The target was a bacterial DUF1971 domain-containing protein.

Target sequence: MVLPYCSTPIFDEVTLPAALRSEHHTKAGVWGVIRVIEGRLKLTYLDPASEVILTPERSGLVLPEQPHFVEPLGAMRMQVDFYDQQPSL

Starting minibinder sequence: SLKELLRIMKNFFKGKPKEFRKRIDVLERIFKERPPGFEKHFGEKFQEFLDFAVKKISVKAFLKFNDKVVEVYLDWLQSIPEERRARRQ

Predicted complex (target, then binder):
């Protein structure tokens, strides 16, 4: 079982950082799993463009250097788990 | 100093909507958990922000400062694997 090496603070629709709401990417060798604790969060990938609605039942995987951003869809709480190898989902 | 700025922010936002307190709580956690060398991730623009915020605290200045601190902290969390590999040498 692959474990994250760290996680962000829990963010809600008020505290979700501007940096995550605009196009960004993880560093080389860093995977992210965007985990929704409650509510809904829209994850938008770039290149190729696609989007998915994240919920407590559906986490979002971000590959190293993969451009993306997130948007709250109403009230929500979320956290990102960072991995230094490919996570098992 | 970061401790002084945190005290100023807590005092300034005393009695204001709890959303500001939520942001301050995230900042306080970051400041307590910050690793050695955290400040080098901010660059010279961060010191200008600190000086400005201490002298003229406002909602707008706080929100810009909050965004920057969280951005730098998120970048730091992604640097951990590379820094751990460097230390093993």
């Amino acid at each position: 079982m692959v474990l994250p090496y760290c996680s962000t603070p829990i963010f809600d629709e008020v505290t979700l950082p501007a940096a995550l709401r605009s196009e960004h990417h993880t560093k080389a060798g860093v995977w992210g799993v965007i985990r929704v604790i409650e509510g809904r969060l829209k994850l938008t990938y770039l290149d190729p463009a696609s989007e998915v609605i994240l919920t407590p039942e559906r986490s979002g995987l971000v590959l190293p250097e993969q451009p993306h951003f997130v948007e709250p869809l109403g009230a929500m709480r979320m956290q990102v788990d960072f991995y230094d190898q490919q996570p098992s989902l | 100093s970061l401790k002084e700025l945190l005290r100023i922010m807590k005092n300034f936002f005393k009695g204001k909507p709890k959303e500001f307190r939520k942001r301050i709580d995230v900042l306080e956690r970051i400041f307590k958990e910050r690793p050695p060398g955290f400040e080098k991730h901010f660059g010279e623009k961060f010191q200008e922000f600190l000086d400005f915020a201490v002298k003229k605290i406002s909602v707008k200045a706080f929100l810009k400062f909050n965004d920057k601190v969280v951005e730098v902290y998120l970048d730091w969390l992604q640097s951990i694997p590379e820094e751990r590999r460097a230390r093993r040498q």

All structures and binding effects described here were predicted by computation, not measured.

The first variant, Val70Met in binder helix 4, was predicted to grip the target more tightly. Val70 had rested against target Phe11 and Pro17. The methionine kept only Pro17, while binder Val26 picked up Phe11. A longer, flexible nonpolar side chain may have let the two helices settle better around this hydrophobic patch. The variant became the working design.

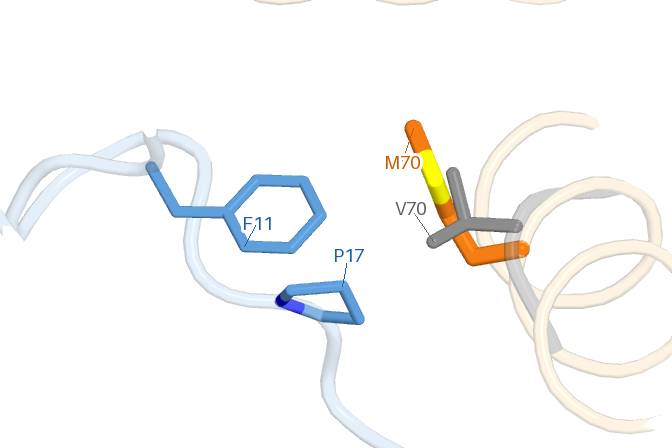
Val70Met beside target Phe11 and Pro17, with the old side chain in gray, the new one in orange and target residues in blue. Each close-up shows one of several predicted models, with close polar atoms joined by dashes; only those that persist from model to model count as bonds in the text.

Leu74Val and Pro81Lys, both in helix 4, were together computed to be unfavorable for binding. Leu74 had packed against target Pro17 and Leu20, whereas the shorter valine only grazed Leu20 and Phe82. Lys81 kept the proline's contacts with target Tyr5 and Asp84, reached Val30 and hydrogen-bonded to the backbone of Ala28 and Gly29. Binder Arg84 replaced Ile80 against target Tyr5. Lost packing at position 74 plausibly outweighed the additions, but neither substitution was tested alone. Both were dropped.

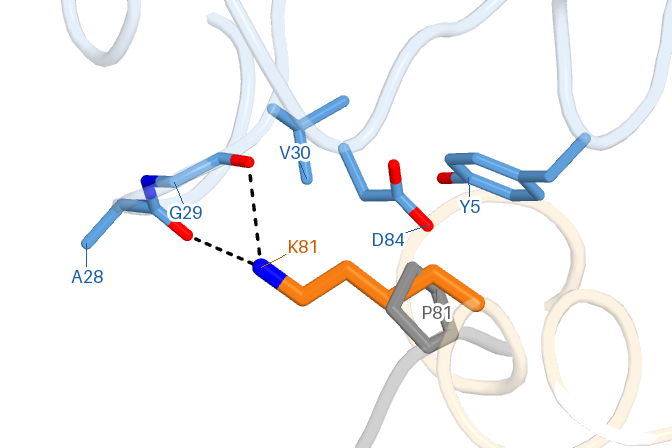
Pro81Lys with target Tyr5, Ala28, Gly29, Val30 and Asp84.

With Lys22Phe in helix 2, the modelled complex was far less stable. Lys22 had formed a salt bridge with target Asp12 and leaned on Val14, while the phenylalanine met Thr15 instead. Binder Val26 lost target Phe11 and Thr15, although Met70 gained Phe11. Trading a charge for a bulky ring probably unsettled helix 2 beside this acidic loop. Lys22 stayed.

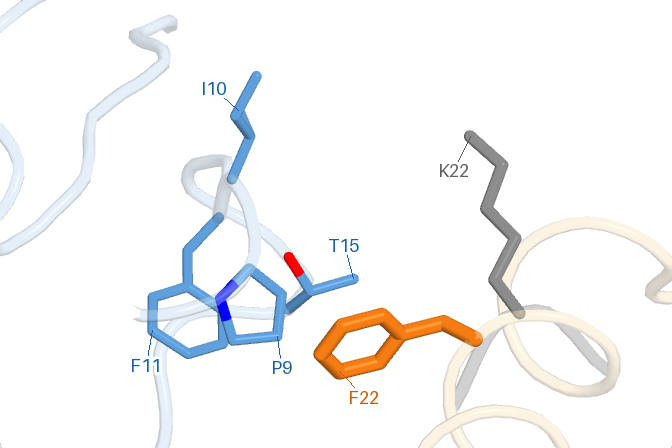
Lys22Phe with target Pro9, Ile10, Phe11 and Thr15, the old binder superimposed on the new pose.

The predicted change in binding for Met70Glu with Leu77Trp, both in helix 4, was a large decrease. The binder could not be placed reliably, so the new contacts were unknown. Met70 had covered target Pro17, and Leu77 had nestled against target Cys6, Thr8 and Phe82 while its backbone hydrogen-bonded to Tyr5. A charge on a nonpolar patch, an oversized ring or both could have been responsible. Neither was kept.

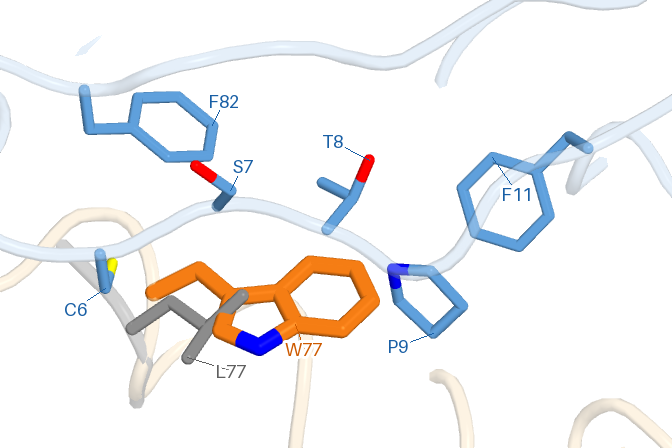
Leu77Trp with target Cys6, Ser7, Thr8, Pro9, Phe11 and Phe82.

Under Lys22Arg in helix 2 and Asp67Asn in helix 4, predicted affinity went up. Arginine preserved the salt bridge to target Asp12 and the contact with Val14, and added a salt bridge to Glu13, as its broad guanidinium group allows. Position 67 only brushed target Ala18 before and after. The contacts pointed to the arginine, though this variant could not separate the two. Both entered the working design.

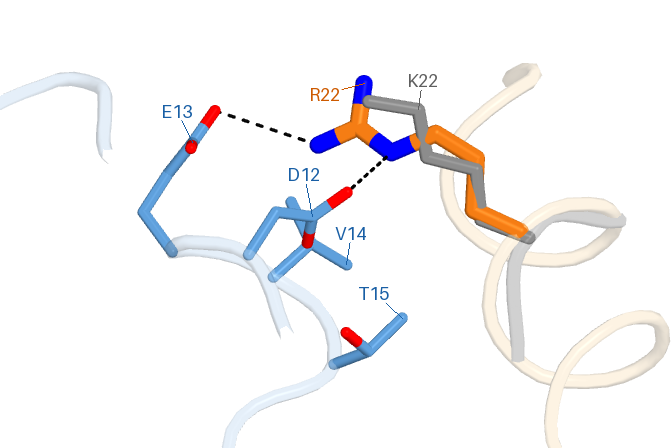
Lys22Arg with target Asp12, Glu13, Val14 and Thr15.

The Val59Glu form of the binder was expected to hold the target about as tightly as the working design. Neither side chain at this helix 4 position made a lasting target contact, which probably explained why the added charge mattered little. Val59 was retained.

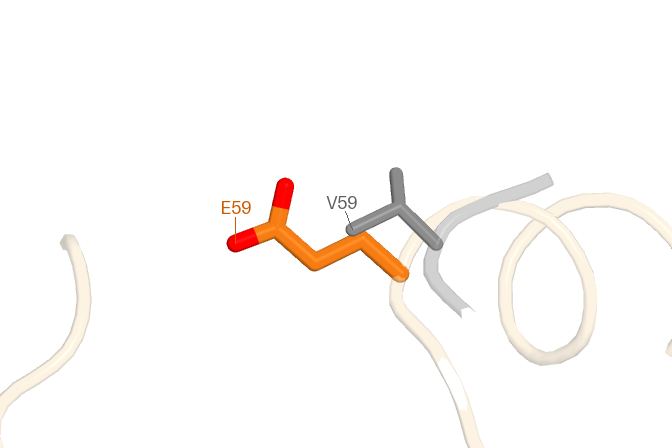
Val59Glu, with no target residue near enough to draw.

The pairing of Lys16Tyr in a loop and Glu44Ile in helix 3 was about neutral for predicted binding. Both exchanged a charge for a more hydrophobic side chain, but neither position engaged the target consistently before or after. The pair was set aside.

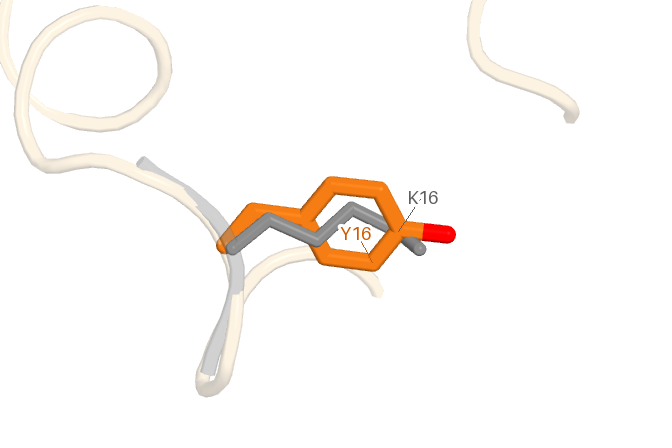
Lys16Tyr, with no target residue within drawing range.

When the binder acquired Asn67Asp, restoring the starting residue, the modelled complex was about as stable as before. Amide and carboxylate alike only skimmed target Ala18. This reversal isolated Lys22Arg as the likely source of the earlier paired gain. The working design kept Asn67.

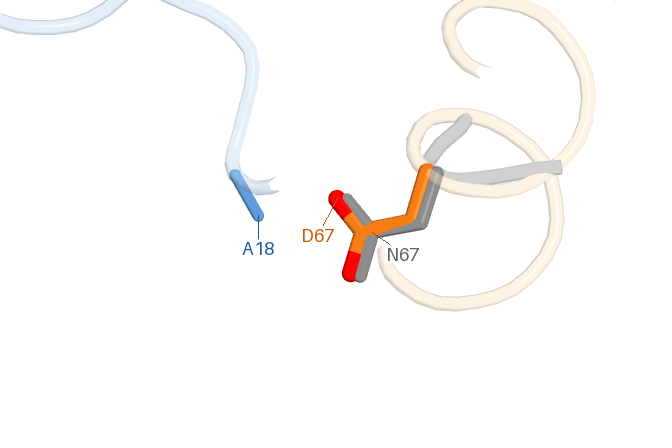
Asn67Asp beside target Ala18.

For Ile30Phe in helix 2, the computed change in binding was a steep decrease. Ile30 had lightly touched target Pro9, and the phenylalanine found no regular partner on the target, while binder Met70 gained target Phe11. These small changes did not explain so large a loss, though the ring may have disturbed the binder's own packing. Ile30 stayed.

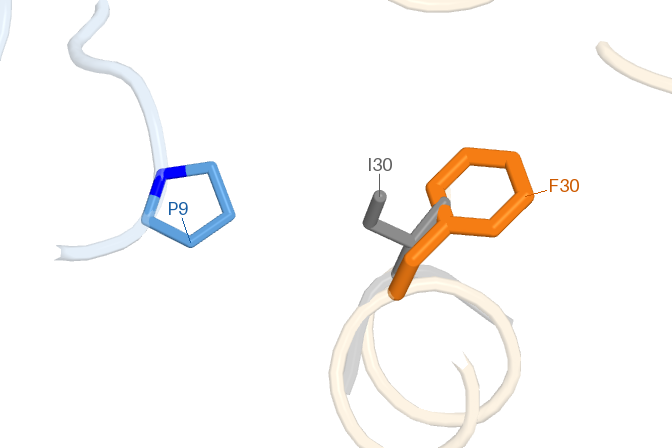
Ile30Phe near target Pro9.

Under Phe38Met in helix 3, predicted affinity rose sharply. Neither residue held a contact with the target, yet the interface shifted. Binder Phe46 and Gln47 came to rest on target Pro9, and Gln47 hydrogen-bonded to the backbone of target Ile10. In helix 2, Glu19 left target Val14, and Arg22 lost its salt bridges to target Asp12 and Glu13. The slimmer, more flexible methionine may have let the helices repack, bringing helix 3 into contacts worth more than those given up. Phe38Met joined the working design.

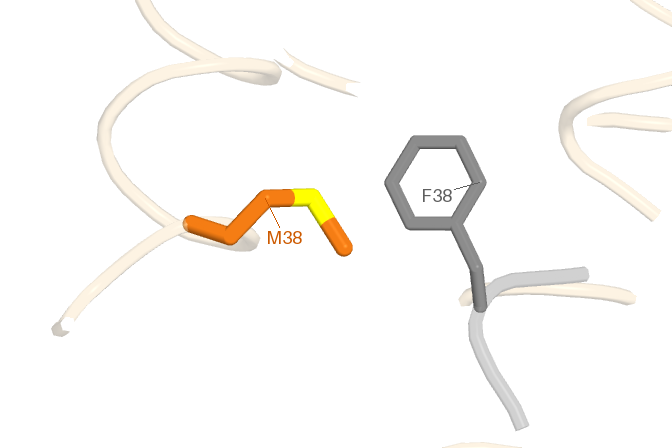
Phe38Met, with the old binder superimposed on the new pose and no target residue close enough to show.

The Val69Ala form, altered in helix 4, was predicted to grip the target far less tightly. Position 69 had no persistent target contact either way, but the preceding shift was undone. Binder Phe46 and Gln47 lost their hold on target Pro9 and Ile10, while Glu19 and Arg22 regained their former partners. Valine's bulk probably supported the new arrangement from within the binder, and the restored salt bridges evidently did not compensate. Val69 was retained.

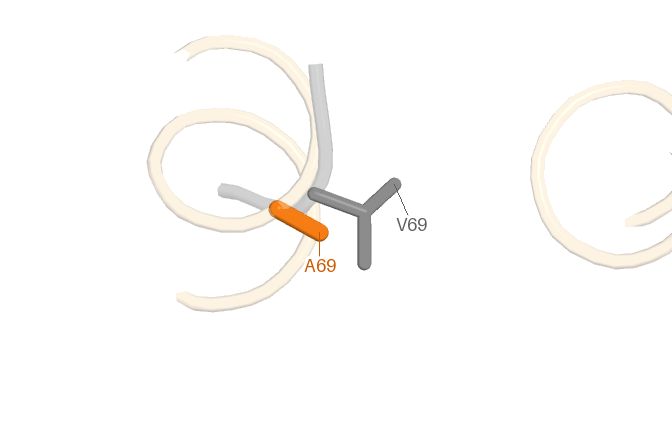
Val69Ala, with no target residue near enough to appear.

Val54Tyr in helix 3 was computed to be roughly neutral for binding. Valine had made no sustained contact, and the larger tyrosine reached only the edges of target Val14 and Thr15, apparently too lightly to matter. It was not carried forward.

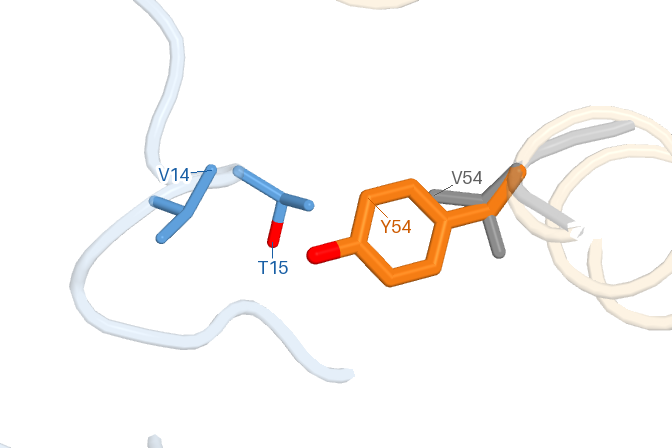
Val54Tyr near target Val14 and Thr15.

With Val59Glu tried again, now alongside Met38, the complex was predicted to remain about as stable. This time the glutamate grazed target Val14, and binder Ser79 lost a hydrogen bond to target Lys27. Neither change appeared to count for much, and Val59 again stayed.

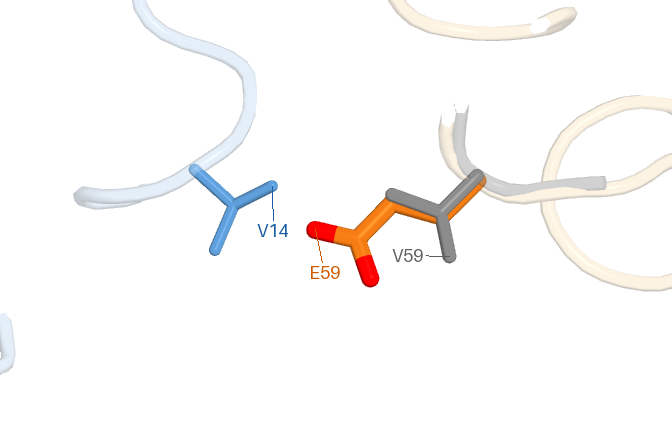
Val59Glu near target Val14.

The predicted change in binding for Lys16Gln was essentially none. Like lysine and tyrosine at this loop position, glutamine formed no lasting target contact, suggesting that the charge there was dispensable. The working design was unchanged.

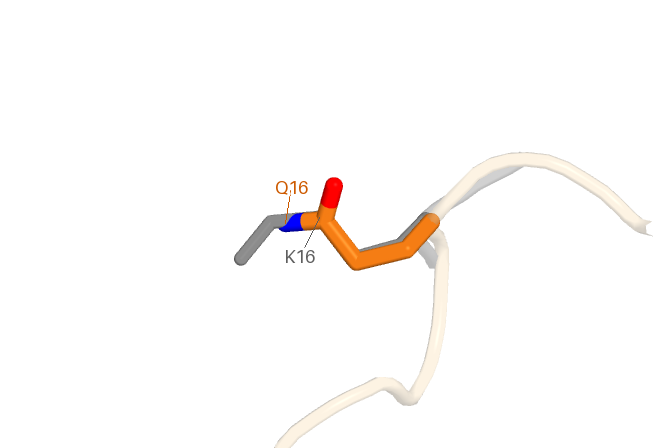
Lys16Gln, with no target residue close enough to draw.

Under Leu63Lys in helix 4, modelled affinity held about steady. Both side chains lay against target Val14, so the hydrocarbon stem of lysine presumably stood in for leucine while its charged tip stayed in solvent. Leu63 was kept.

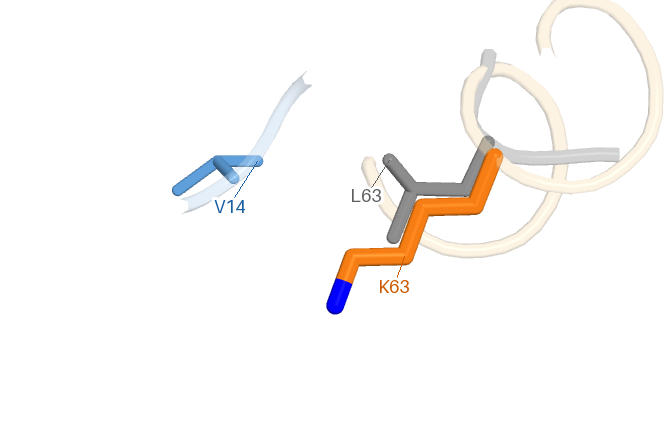
Leu63Lys beside target Val14.

The Ile8Leu form was expected to grip the target about as tightly as the working design. This helix 1 substitution preserved size and hydrophobicity, and neither residue engaged the target steadily. It was not adopted.

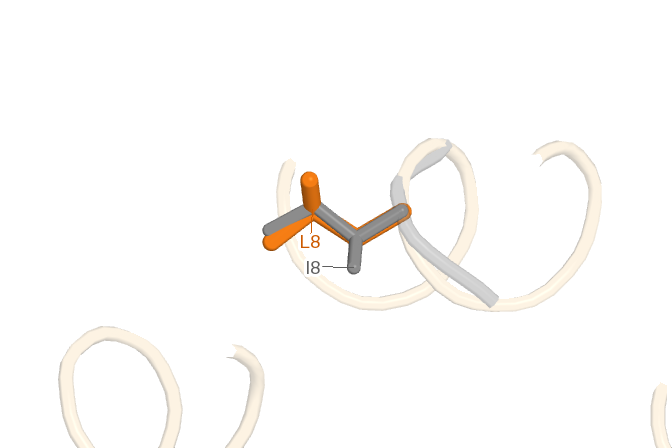
Ile8Leu, with no target residue within drawing range.

The best design overall carried Lys22Arg, Phe38Met, Asp67Asn and Val70Met. It was predicted to bind far better than the starting design, and its interface was modelled with confidence.

Final sequence: SLKELLRIMKNFFKGKPKEFRRRIDVLERIFKERPPGMEKHFGEKFQEFLDFAVKKISVKAFLKFNNKVMEVYLDWLQSIPEERRARRQ

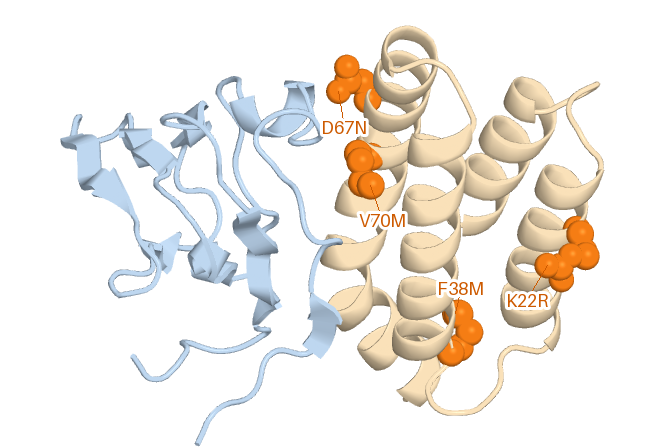
The whole final complex, with the target in pale blue, the binder in pale orange and the side chains that differ from the start as orange spheres.

The predictions favored a binder that laid the nonpolar face of helix 4 along the target's loops and neighboring strands. Binder Met70 covered target Pro9, Phe11 and Pro17, and this flexible side chain was preferred to valine. Binder Leu74 met target Thr8 and Leu20, Leu77 met target Cys6, Thr8 and Phe82, and Ile80 and Pro81 met target Tyr5. Position 63 accepted leucine or lysine against target Val14. Polar groups lined this face: binder Asp75, Gln78 and Ser79 engaged target Lys27, while Asn66 and Asn67 hydrogen-bonded to the backbone of target Thr15 and Ala18, respectively. Most of these positions were never varied alone, so their individual worth remained an inference.

The predictions also favored helix 3 against target Pro9, through nonpolar Phe46 and Leu50 and through Gln47, which bonded to the target's Ile10 backbone. That arrangement appeared to depend on a flexible methionine at binder position 38 and on valine's bulk at 69. Arginine at 22 suited target Asp12 and Glu13 while it could reach them, but the helix 3 arrangement was preferred. The changes to avoid, in the designs where they were tried, were phenylalanine at 22 or 30, alanine at 69, Leu74Val paired with Pro81Lys, and Met70Glu paired with Leu77Trp. The substitutions at binder positions 8, 16, 44, 54 and 59 offered no clear predicted gain.